Designing a minibinder against a bacterial CarD family transcriptional regulator

The target is a CarD family transcriptional regulator from bacteria, with this sequence: MFSEGDMAVYPAHGVGVIKAVETKTVGGINQSFYILEILDNSMRIMIPTDSSDNVGLRAIVGKDEVGDILDILSDRTVELGTQTWNRRYRDYMEKIKTGSVHEVAIVLRDLFLLSVDKDLSYGERKMLDTAKSLLVKEISLAQNNSEDDVTKTIEAIFS

The starting binder has this sequence: NPRPISREDFQIVLNELLALAFKNGMGKGYIAFEEKEDGYDIKLKNFEEDLEKKLIKIIRKYQ

A model of the two together, with the target as the first chain:
């Protein structure tokens, strides 16, 4: 349950702030909604409070969880398959849409590792940038670090 | 670019959208909005195609 002023993460859109909790009468029934404002673009999303878990709304990861994320990015024991880009694209999009920070980290790791061997296509670069932006924003807030410092840390993992 | 929903109409439109969406089941669908100088831009995300078409018709009535 979130209160006004809390930060929360919405799948694929990233970190936002709960600006209000509003009650509306919908079909003769009172329904409560979070009004979540996304930090980077000021978009506001209405989320029913009783279904927030179902859509994947969650709190920002704790400081103690950042190490697990960095471990995923550092893992080199995983073999990249020979699947077509269309199948990989769908798999990566599904991972990002879960809202799981670990799934997003897997997407970023895989695309960074691919970029070592070849130039990324436009679609691959766009998805890498999306995954990186989501992680950098959340980690920077979890650690109270600048996005520039978090970006440097992440990029150093792949250098 | 469709015109923003006027400030006067915003709550009415929002209530109509929510009523229809809840009647049909929200699923992963959500309503996003952004305040502009002359009203609100309302966006419909992740709704099933048939429901989205109905929701769009509601928005268009007020544009």
């Amino acid at each position: 349950m979130f209160s006004e002023g809390d930060m929360a993460v919405y799948p694929a859109h990233g970190v936002g702030v709960i600006k209000a909790v509003e009650t509306k009468t919908v079909g003769g029934i009172n329904q409560s909604f979070y009004i979540l404002e996304i930090l980077d673009n000021s978009m506001r999303i209405m989320i029913p409070t009783d279904s927030s878990d179902n859509v994947g709304l969650r709190a920002i990861v704790g400081k103690d969880e950042v190490g697990d994320i960095l471990d995923i990015l550092s893992d080199r024991t995983v073999e990249l398959g020979t699947q077509t880009w269309n199948r990989r694209y769908r798999d990566y999009m599904e991972k990002i849409k879960t809202g799981s920070v670990h799934e997003v980290a897997i997407v970023l790791r895989d695309l960074f590792l691919l970029s070592v061997d070849k130039d990324l296509s436009y679609g691959e670069r766009k998805m890498l940038d999306t995954a990186k932006s989501l992680l950098v924003k959340e980690i920077s807030l979890a650690q109270n670090n600048s996005e520039d410092d978090v970006t440097k840390t992440i990029e150093a993992i792949f250098s | 670019n469709p015109r923003p929903i006027s400030r006067e109409d915003f709550q009415i439109v929002l209530n109509e959208l929510l009523a229809l969406a809840f009647k049909n089941g929200m699923g992963k669908g959500y309503i996003a909005f952004e305040e502009k100088e002359d009203g609100y831009d309302i966006k419909l995300k992740n709704f099933e195609e048939d429901l989205e078409k109905k929701l769009i018709k509601i928005i268009r009535k007020y544009q």

All structures and effects on binding described here are computed predictions rather than measurements.

Problem: Binder Phe33, in the first strand, rests against target Arg44 and Met46 and shares a backbone hydrogen bond with Arg44. What follows from changing Phe33 to His?

Solution: Predicted binding is greatly reduced, and Phe33 stays. The mutant cannot be placed reliably on the target. Histidine is smaller and more polar, so it probably makes a poor cover for the methionine and the arginine's hydrocarbon stem.

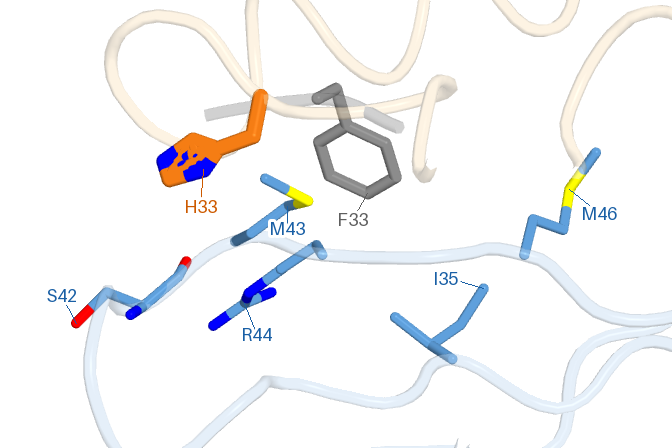
Binder Phe33 to His, with the old side chain in gray, the new one in orange, and target residues including Ile35, Arg44 and Met46 in blue. Dashes in these pictures mark polar contacts in a single prediction; the text follows the consensus of the predictions, so the two can differ.

Problem: In the binder's first helix, Leu14 lies against target Met46. How does Leu14 to Asp fare?

Solution: It underperforms in silico and is dropped. No dependable bound arrangement emerges. A likely cause is that aspartate removes a hydrophobic contact and puts a charge beside a nonpolar side chain.

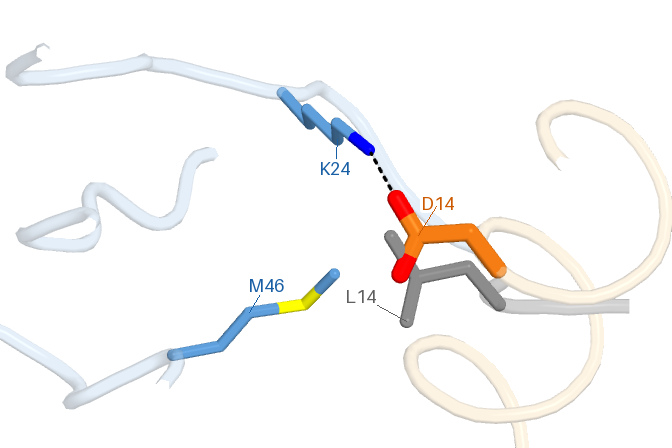
Binder Leu14 to Asp, with target Lys24 and Met46.

Problem: Binder Ala32, in the first strand, touches target Met43. What does adding a hydroxyl group, Ala32 to Ser, do?

Solution: Predicted affinity decreases, so alanine remains. The binder's placement becomes uncertain. The hydroxyl may give up water without finding a hydrogen bond partner on this greasy patch.

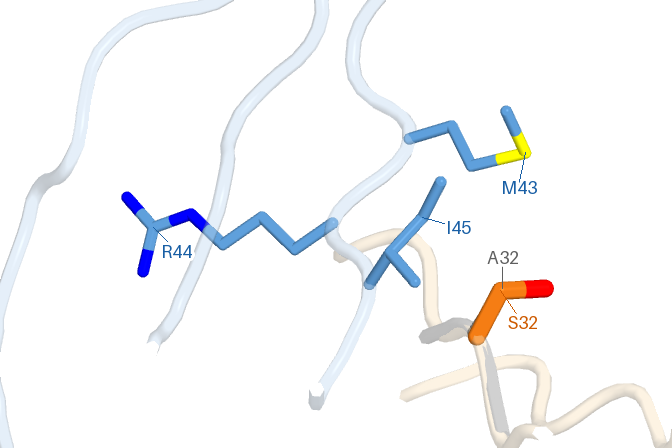
Binder Ala32 to Ser, beside target Met43, Arg44 and Ile45.

Problem: Binder Ile31, in the same strand, pairs with target Met46 through a backbone hydrogen bond. Does Ile31 to Val matter?

Solution: Predicted binding is essentially unchanged, and the starting binder remains the best design so far. Valine keeps the bond, and binder Glu34 gains one to target Ser42. This position appears to work through its backbone, which either strand-favoring residue can present.

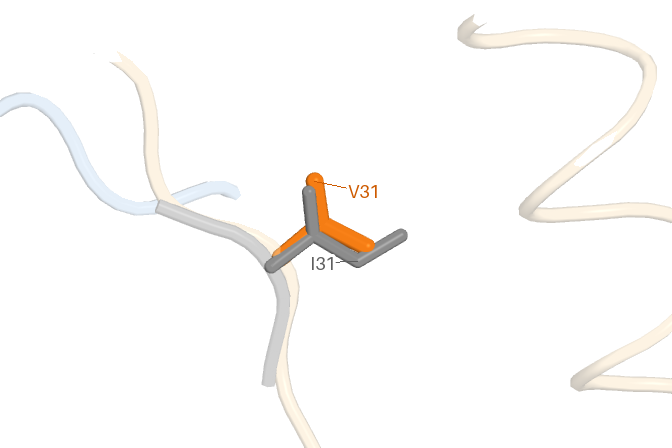
Binder Ile31 to Val, with no target residue near enough to be shown.

Problem: Binder Ala32 offers target Met43 only a methyl group. What happens with the longer side chain of Ala32 to Gln?

Solution: The calculation disfavors this mutant, and it is set aside. There is no trustworthy complex to inspect, but the amide plausibly shares serine's difficulty as a polar group against a nonpolar surface.

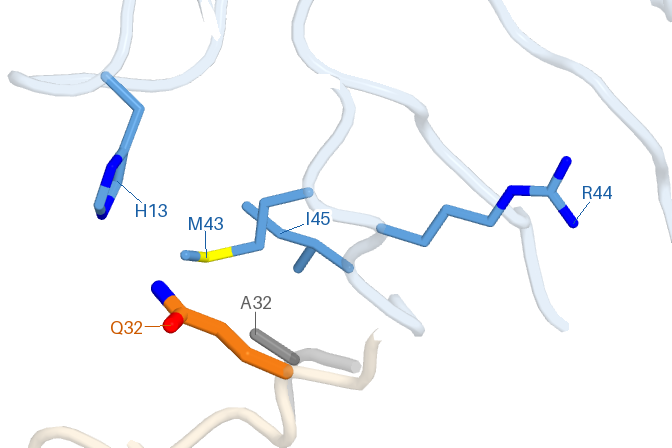
Binder Ala32 to Gln, with target His13, Met43, Arg44 and Ile45.

Problem: Binder Lys45, in the second strand, makes no lasting contact with the target. What is the effect of Lys45 to Leu?

Solution: Predicted affinity increases sharply, making this the best design so far. Leucine only grazes target His13, while binder Ala32 now also meets target Ile45. These small changes hardly explain so large a gain. Perhaps replacing a flexible, charged side chain helps the neighboring strand settle against the target.

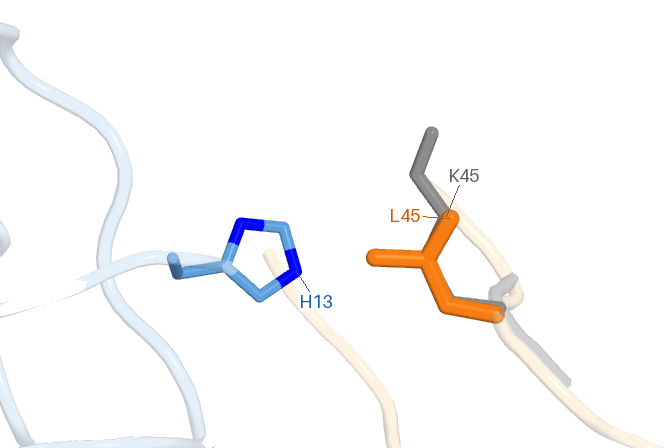
Binder Lys45 to Leu, near target His13.

Problem: Binder Phe33 covers target Arg44 and Met46 with a single ring. How does Phe33 to Trp compare?

Solution: Tryptophan comes out ahead in the prediction and is carried forward. It keeps both contacts and the backbone bond, and also reaches target Ile35. Elsewhere, binder Asn15 gains a hydrogen bond to target Lys24, binder Leu18 meets target Met46, and binder Glu34 shifts from target Ser42 to Met43. The broader ring system probably covers this hydrophobic patch more fully.

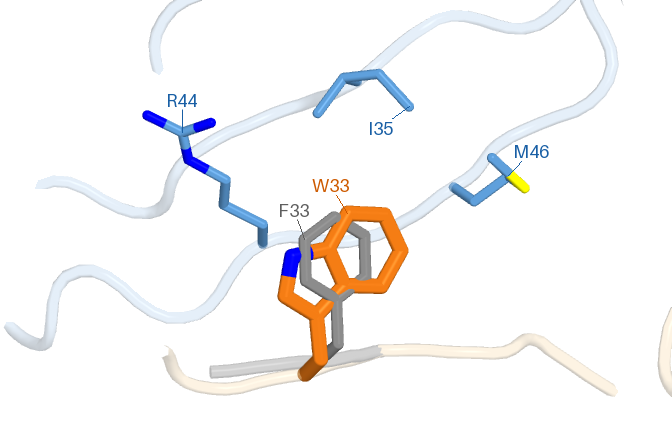
Binder Phe33 to Trp, with target Ile35, Arg44 and Met46.

Problem: From the first helix, binder Leu18 nestles among target Lys24, Val26, Phe33 and Met46. What comes of Leu18 to Tyr?

Solution: The mutant falls far behind in the prediction, and leucine is retained. Tyrosine touches target Val26, Gln31 and Phe33 but loses Lys24 and Met46, while binder Phe22 parts from target Phe33 and Pro48. The long, rigid ring seems to disturb the seating of the helix.

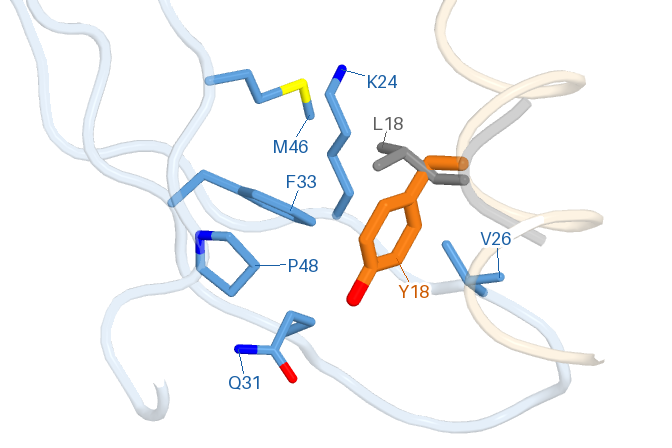
Binder Leu18 to Tyr, among target Lys24, Val26, Gln31, Phe33, Met46 and Pro48.

Problem: Binder Ala32 now sits against both Met43 and Ile45 of the target. How is Ala32 to Arg received there?

Solution: It is strongly disfavored by the calculation and goes no further. No convincing complex forms in the model. Pressing a large, charged group against these hydrophobic residues is probably costly.

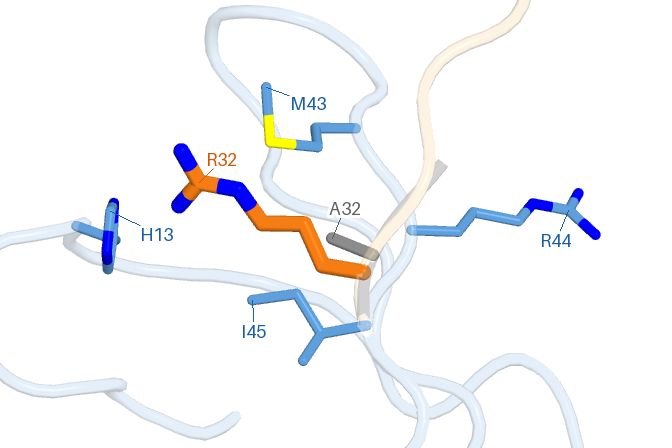
Binder Ala32 to Arg, with target His13, Met43, Arg44 and Ile45.

Problem: Binder Ala19, in the first helix, just brushes target Val26. Does Ala19 to Lys make a difference?

Solution: Predicted affinity stays about level, and the edit is not kept. Lysine makes the same glancing contact, which suggests that its extra length and charge extend into solvent.

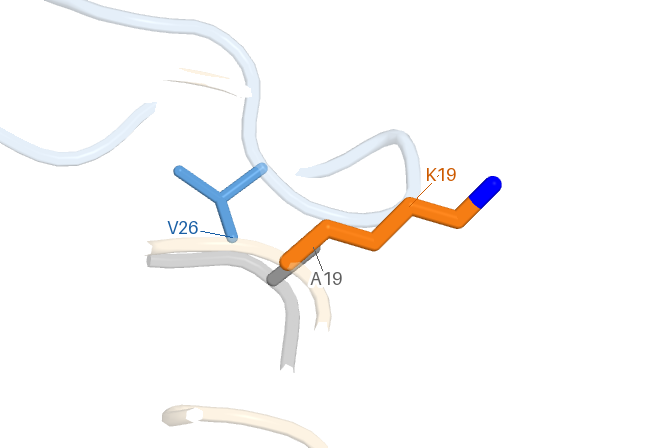
Binder Ala19 to Lys, near target Val26.

Problem: Binder Ala32 has hydrophobic partners in target Met43 and Ile45. What does a larger hydrophobic residue, Ala32 to Leu, bring?

Solution: Predicted binding is much reduced, so Ala32 stays. Leucine touches the same partners, and the contacts alone do not explain the loss. Its branched end may be awkward to fit between the paired strands' side chains.

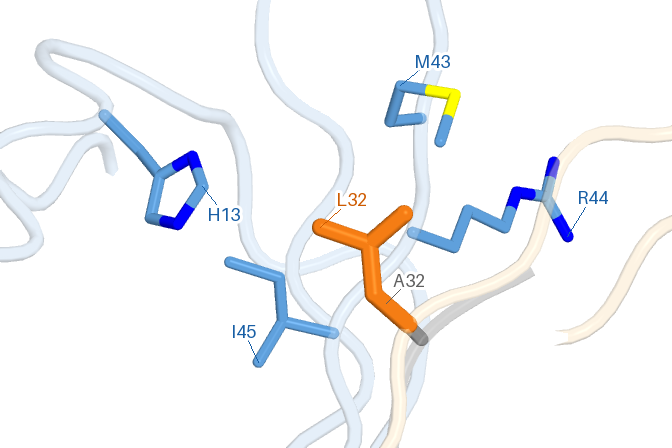
Binder Ala32 to Leu, beside target His13, Met43, Arg44 and Ile45.

Problem: In the best design so far, binder Leu14 leans on target Lys24 and Met46. How does Leu14 to Tyr perform?

Solution: It underperforms badly in silico and is discarded. The model finds no reliable way to seat the binder. Together with the aspartate result, this suggests a site suited to a nonpolar side chain of moderate size.

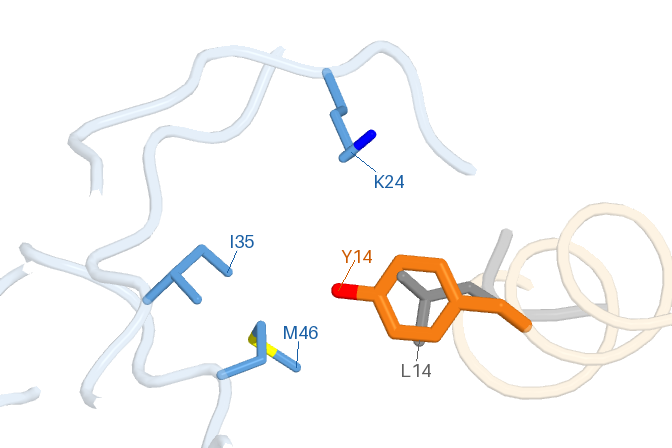
Binder Leu14 to Tyr, with target Lys24, Ile35 and Met46.

Problem: Binder Ala19 lies at the fringe of target Val26. What is the result of Ala19 to Arg?

Solution: The calculation has no clear preference, so alanine is left in place. Arginine, like lysine, only skims the valine. The position seems too peripheral for these side chains to matter.

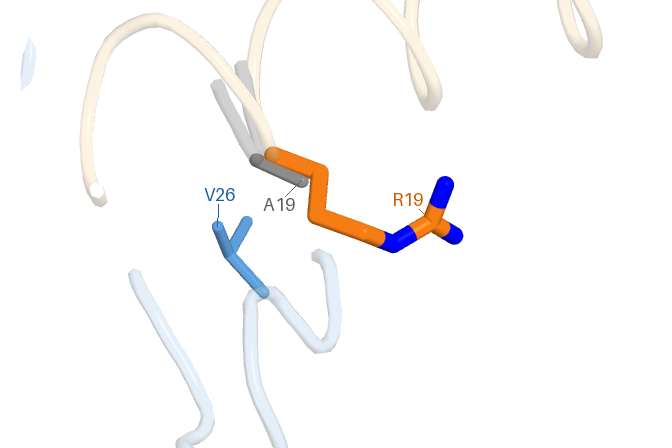
Binder Ala19 to Arg, near target Val26.

Problem: With binder Ala32 against target Met43 and Ile45, where does Ala32 to Met rank?

Solution: It comes out roughly even in the prediction and is not adopted. Methionine keeps both contacts and adds target His13, with no net benefit. Size alone therefore seems not to govern this site: a flexible, unbranched, nonpolar chain can probably adapt where leucine and the polar residues cannot.

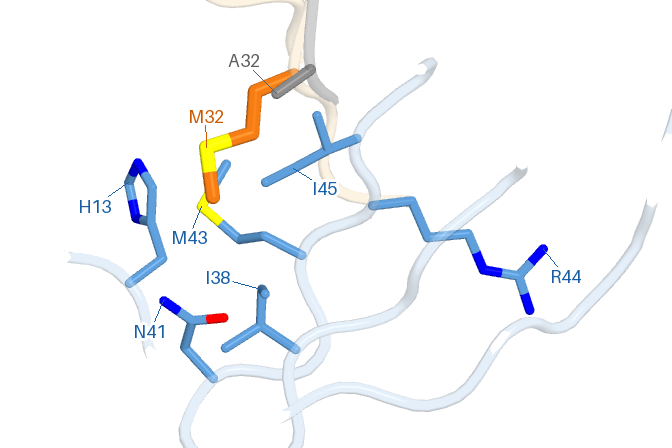
Binder Ala32 to Met, with target residues including His13, Met43 and Ile45.

Problem: Binder Asn15, in the first helix, forms a hydrogen bond with target Lys24. What does a negative charge, through Asn15 to Asp, do here?

Solution: Predicted binding is about the same, and Asn15 remains. Aspartate forms a salt bridge with the lysine. The added attraction may be offset by the cost of drawing charged groups away from water.

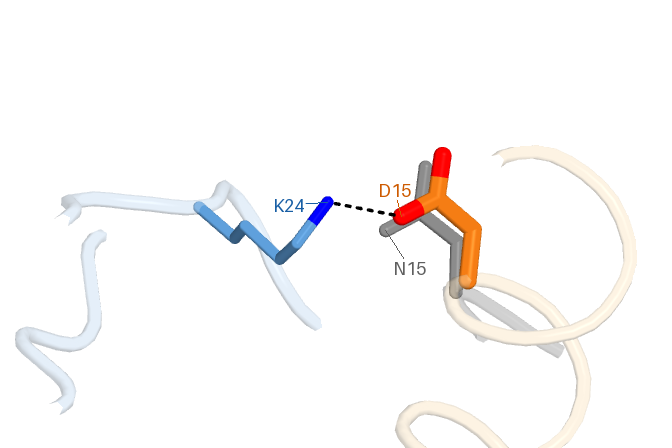
Binder Asn15 to Asp, with target Lys24.

Problem: Binder Glu34, in the first strand, lies against target Met43. How does Glu34 to Ile turn out?

Solution: The mutant outperforms in silico and becomes the best design so far. Isoleucine holds the same contact, although binder Phe22 loses touch with target Pro48. A nonpolar side chain likely suits the methionine better than a charged one, and isoleucine's branching near the backbone favors a strand.

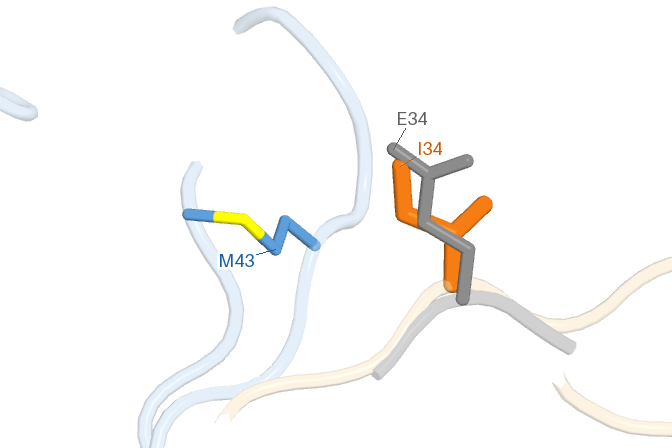
Binder Glu34 to Ile, beside target Met43.

Problem: With Ile34 now in the binder, its Ala32 still contacts target Met43 and Ile45. What does Ala32 to Leu do in this setting?

Solution: Predicted affinity again decreases steeply, and alanine is kept. This time the binder has no well-defined position on the target. The nearby edit apparently does nothing to accommodate leucine's shape.

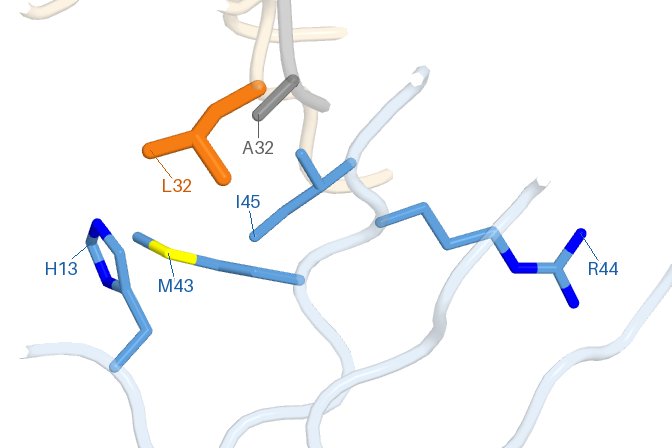
Binder Ala32 to Leu, with target His13, Met43, Arg44 and Ile45.

Problem: Binder Tyr30, in the first strand, touches target Tyr10, His13 and Ile45 and forms a hydrogen bond with His13. What is the outcome of Tyr30 to Leu?

Solution: Predicted binding is improved, and the edit is kept. Leucine gives up target His13 but retains Tyr10 and Ile45 and adds Ile47 and Val55. Binder Leu45 now meets target Ile45, and new hydrogen bonds join the backbone of binder Gly27 to target Asn54, and binder Asn46 to target Tyr10. A closer hydrophobic fit probably draws these loop residues in, outweighing the lost bond.

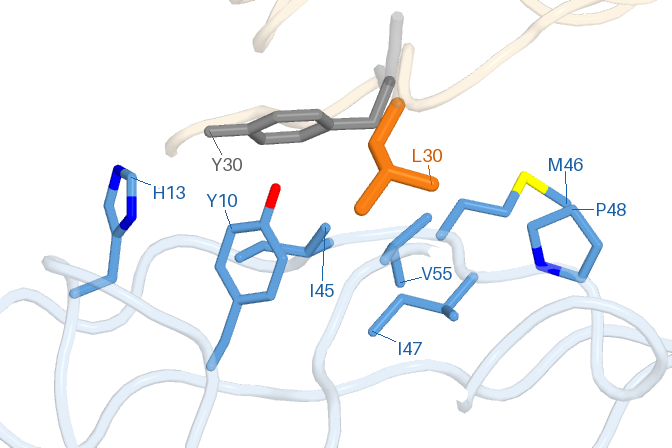
Binder Tyr30 to Leu, among target residues including Tyr10, His13, Ile45, Ile47 and Val55.

Problem: Binder Phe22, in the first helix, rests on target Val26, Gln31 and Phe33. What happens when Phe22 to Ala removes the ring?

Solution: Predicted affinity hardly moves, and Phe22 is retained. Alanine has only a faint contact with target Val26. The ring evidently adds little despite its several neighbors, for reasons the contacts do not reveal.

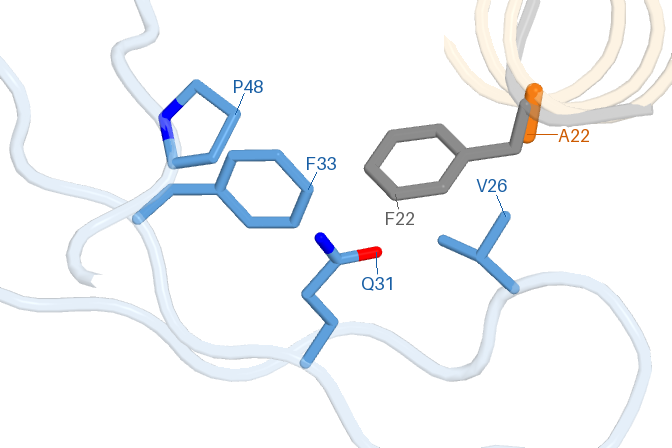
Binder Phe22 to Ala, with target Val26, Gln31, Phe33 and Pro48.

The best design overall combines Lys45 to Leu, Phe33 to Trp, Glu34 to Ile and Tyr30 to Leu, and comes out far ahead of the starting binder in the prediction. Its sequence is: NPRPISREDFQIVLNELLALAFKNGMGKGLIAWIEKEDGYDIKLLNFEEDLEKKLIKIIRKYQ

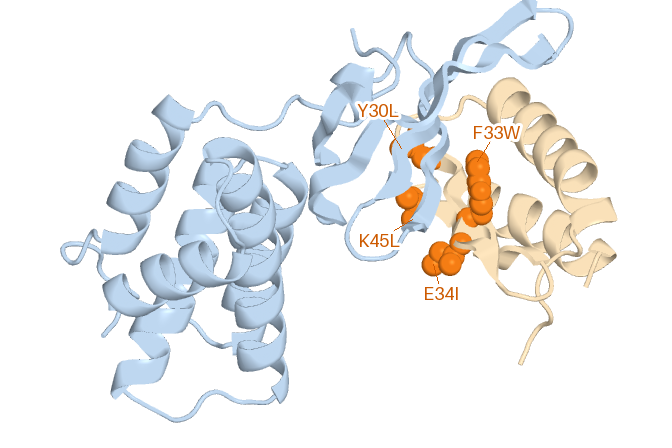
The final complex, with the target in pale blue, the binder in pale orange, and side chains that differ from the start as orange spheres.

For this target, the predictions favor a binder strand that pairs with the backbone of target Arg44 and Met46 and carries well-fitted nonpolar side chains. They prefer leucine at binder position 30, facing target Tyr10, Ile45, Ile47 and Val55; tryptophan at 33, over target Ile35, Arg44 and Met46; and isoleucine at 34, against target Met43. Binder position 32 suits alanine and tolerates methionine, while leucine is strongly preferred to lysine at 45.

On the binder's helix, the predictions favor Leu14 and Leu18, near target Met46, with Gln11 and Asn15 forming hydrogen bonds to target Lys24. The edits tried at binder positions 15, 19, 22 and 31 make little difference. The choices to avoid in the binder, according to the calculation, are polar or charged residues or leucine at 32, histidine at 33, aspartate at 14, and tyrosine at either 14 or 18.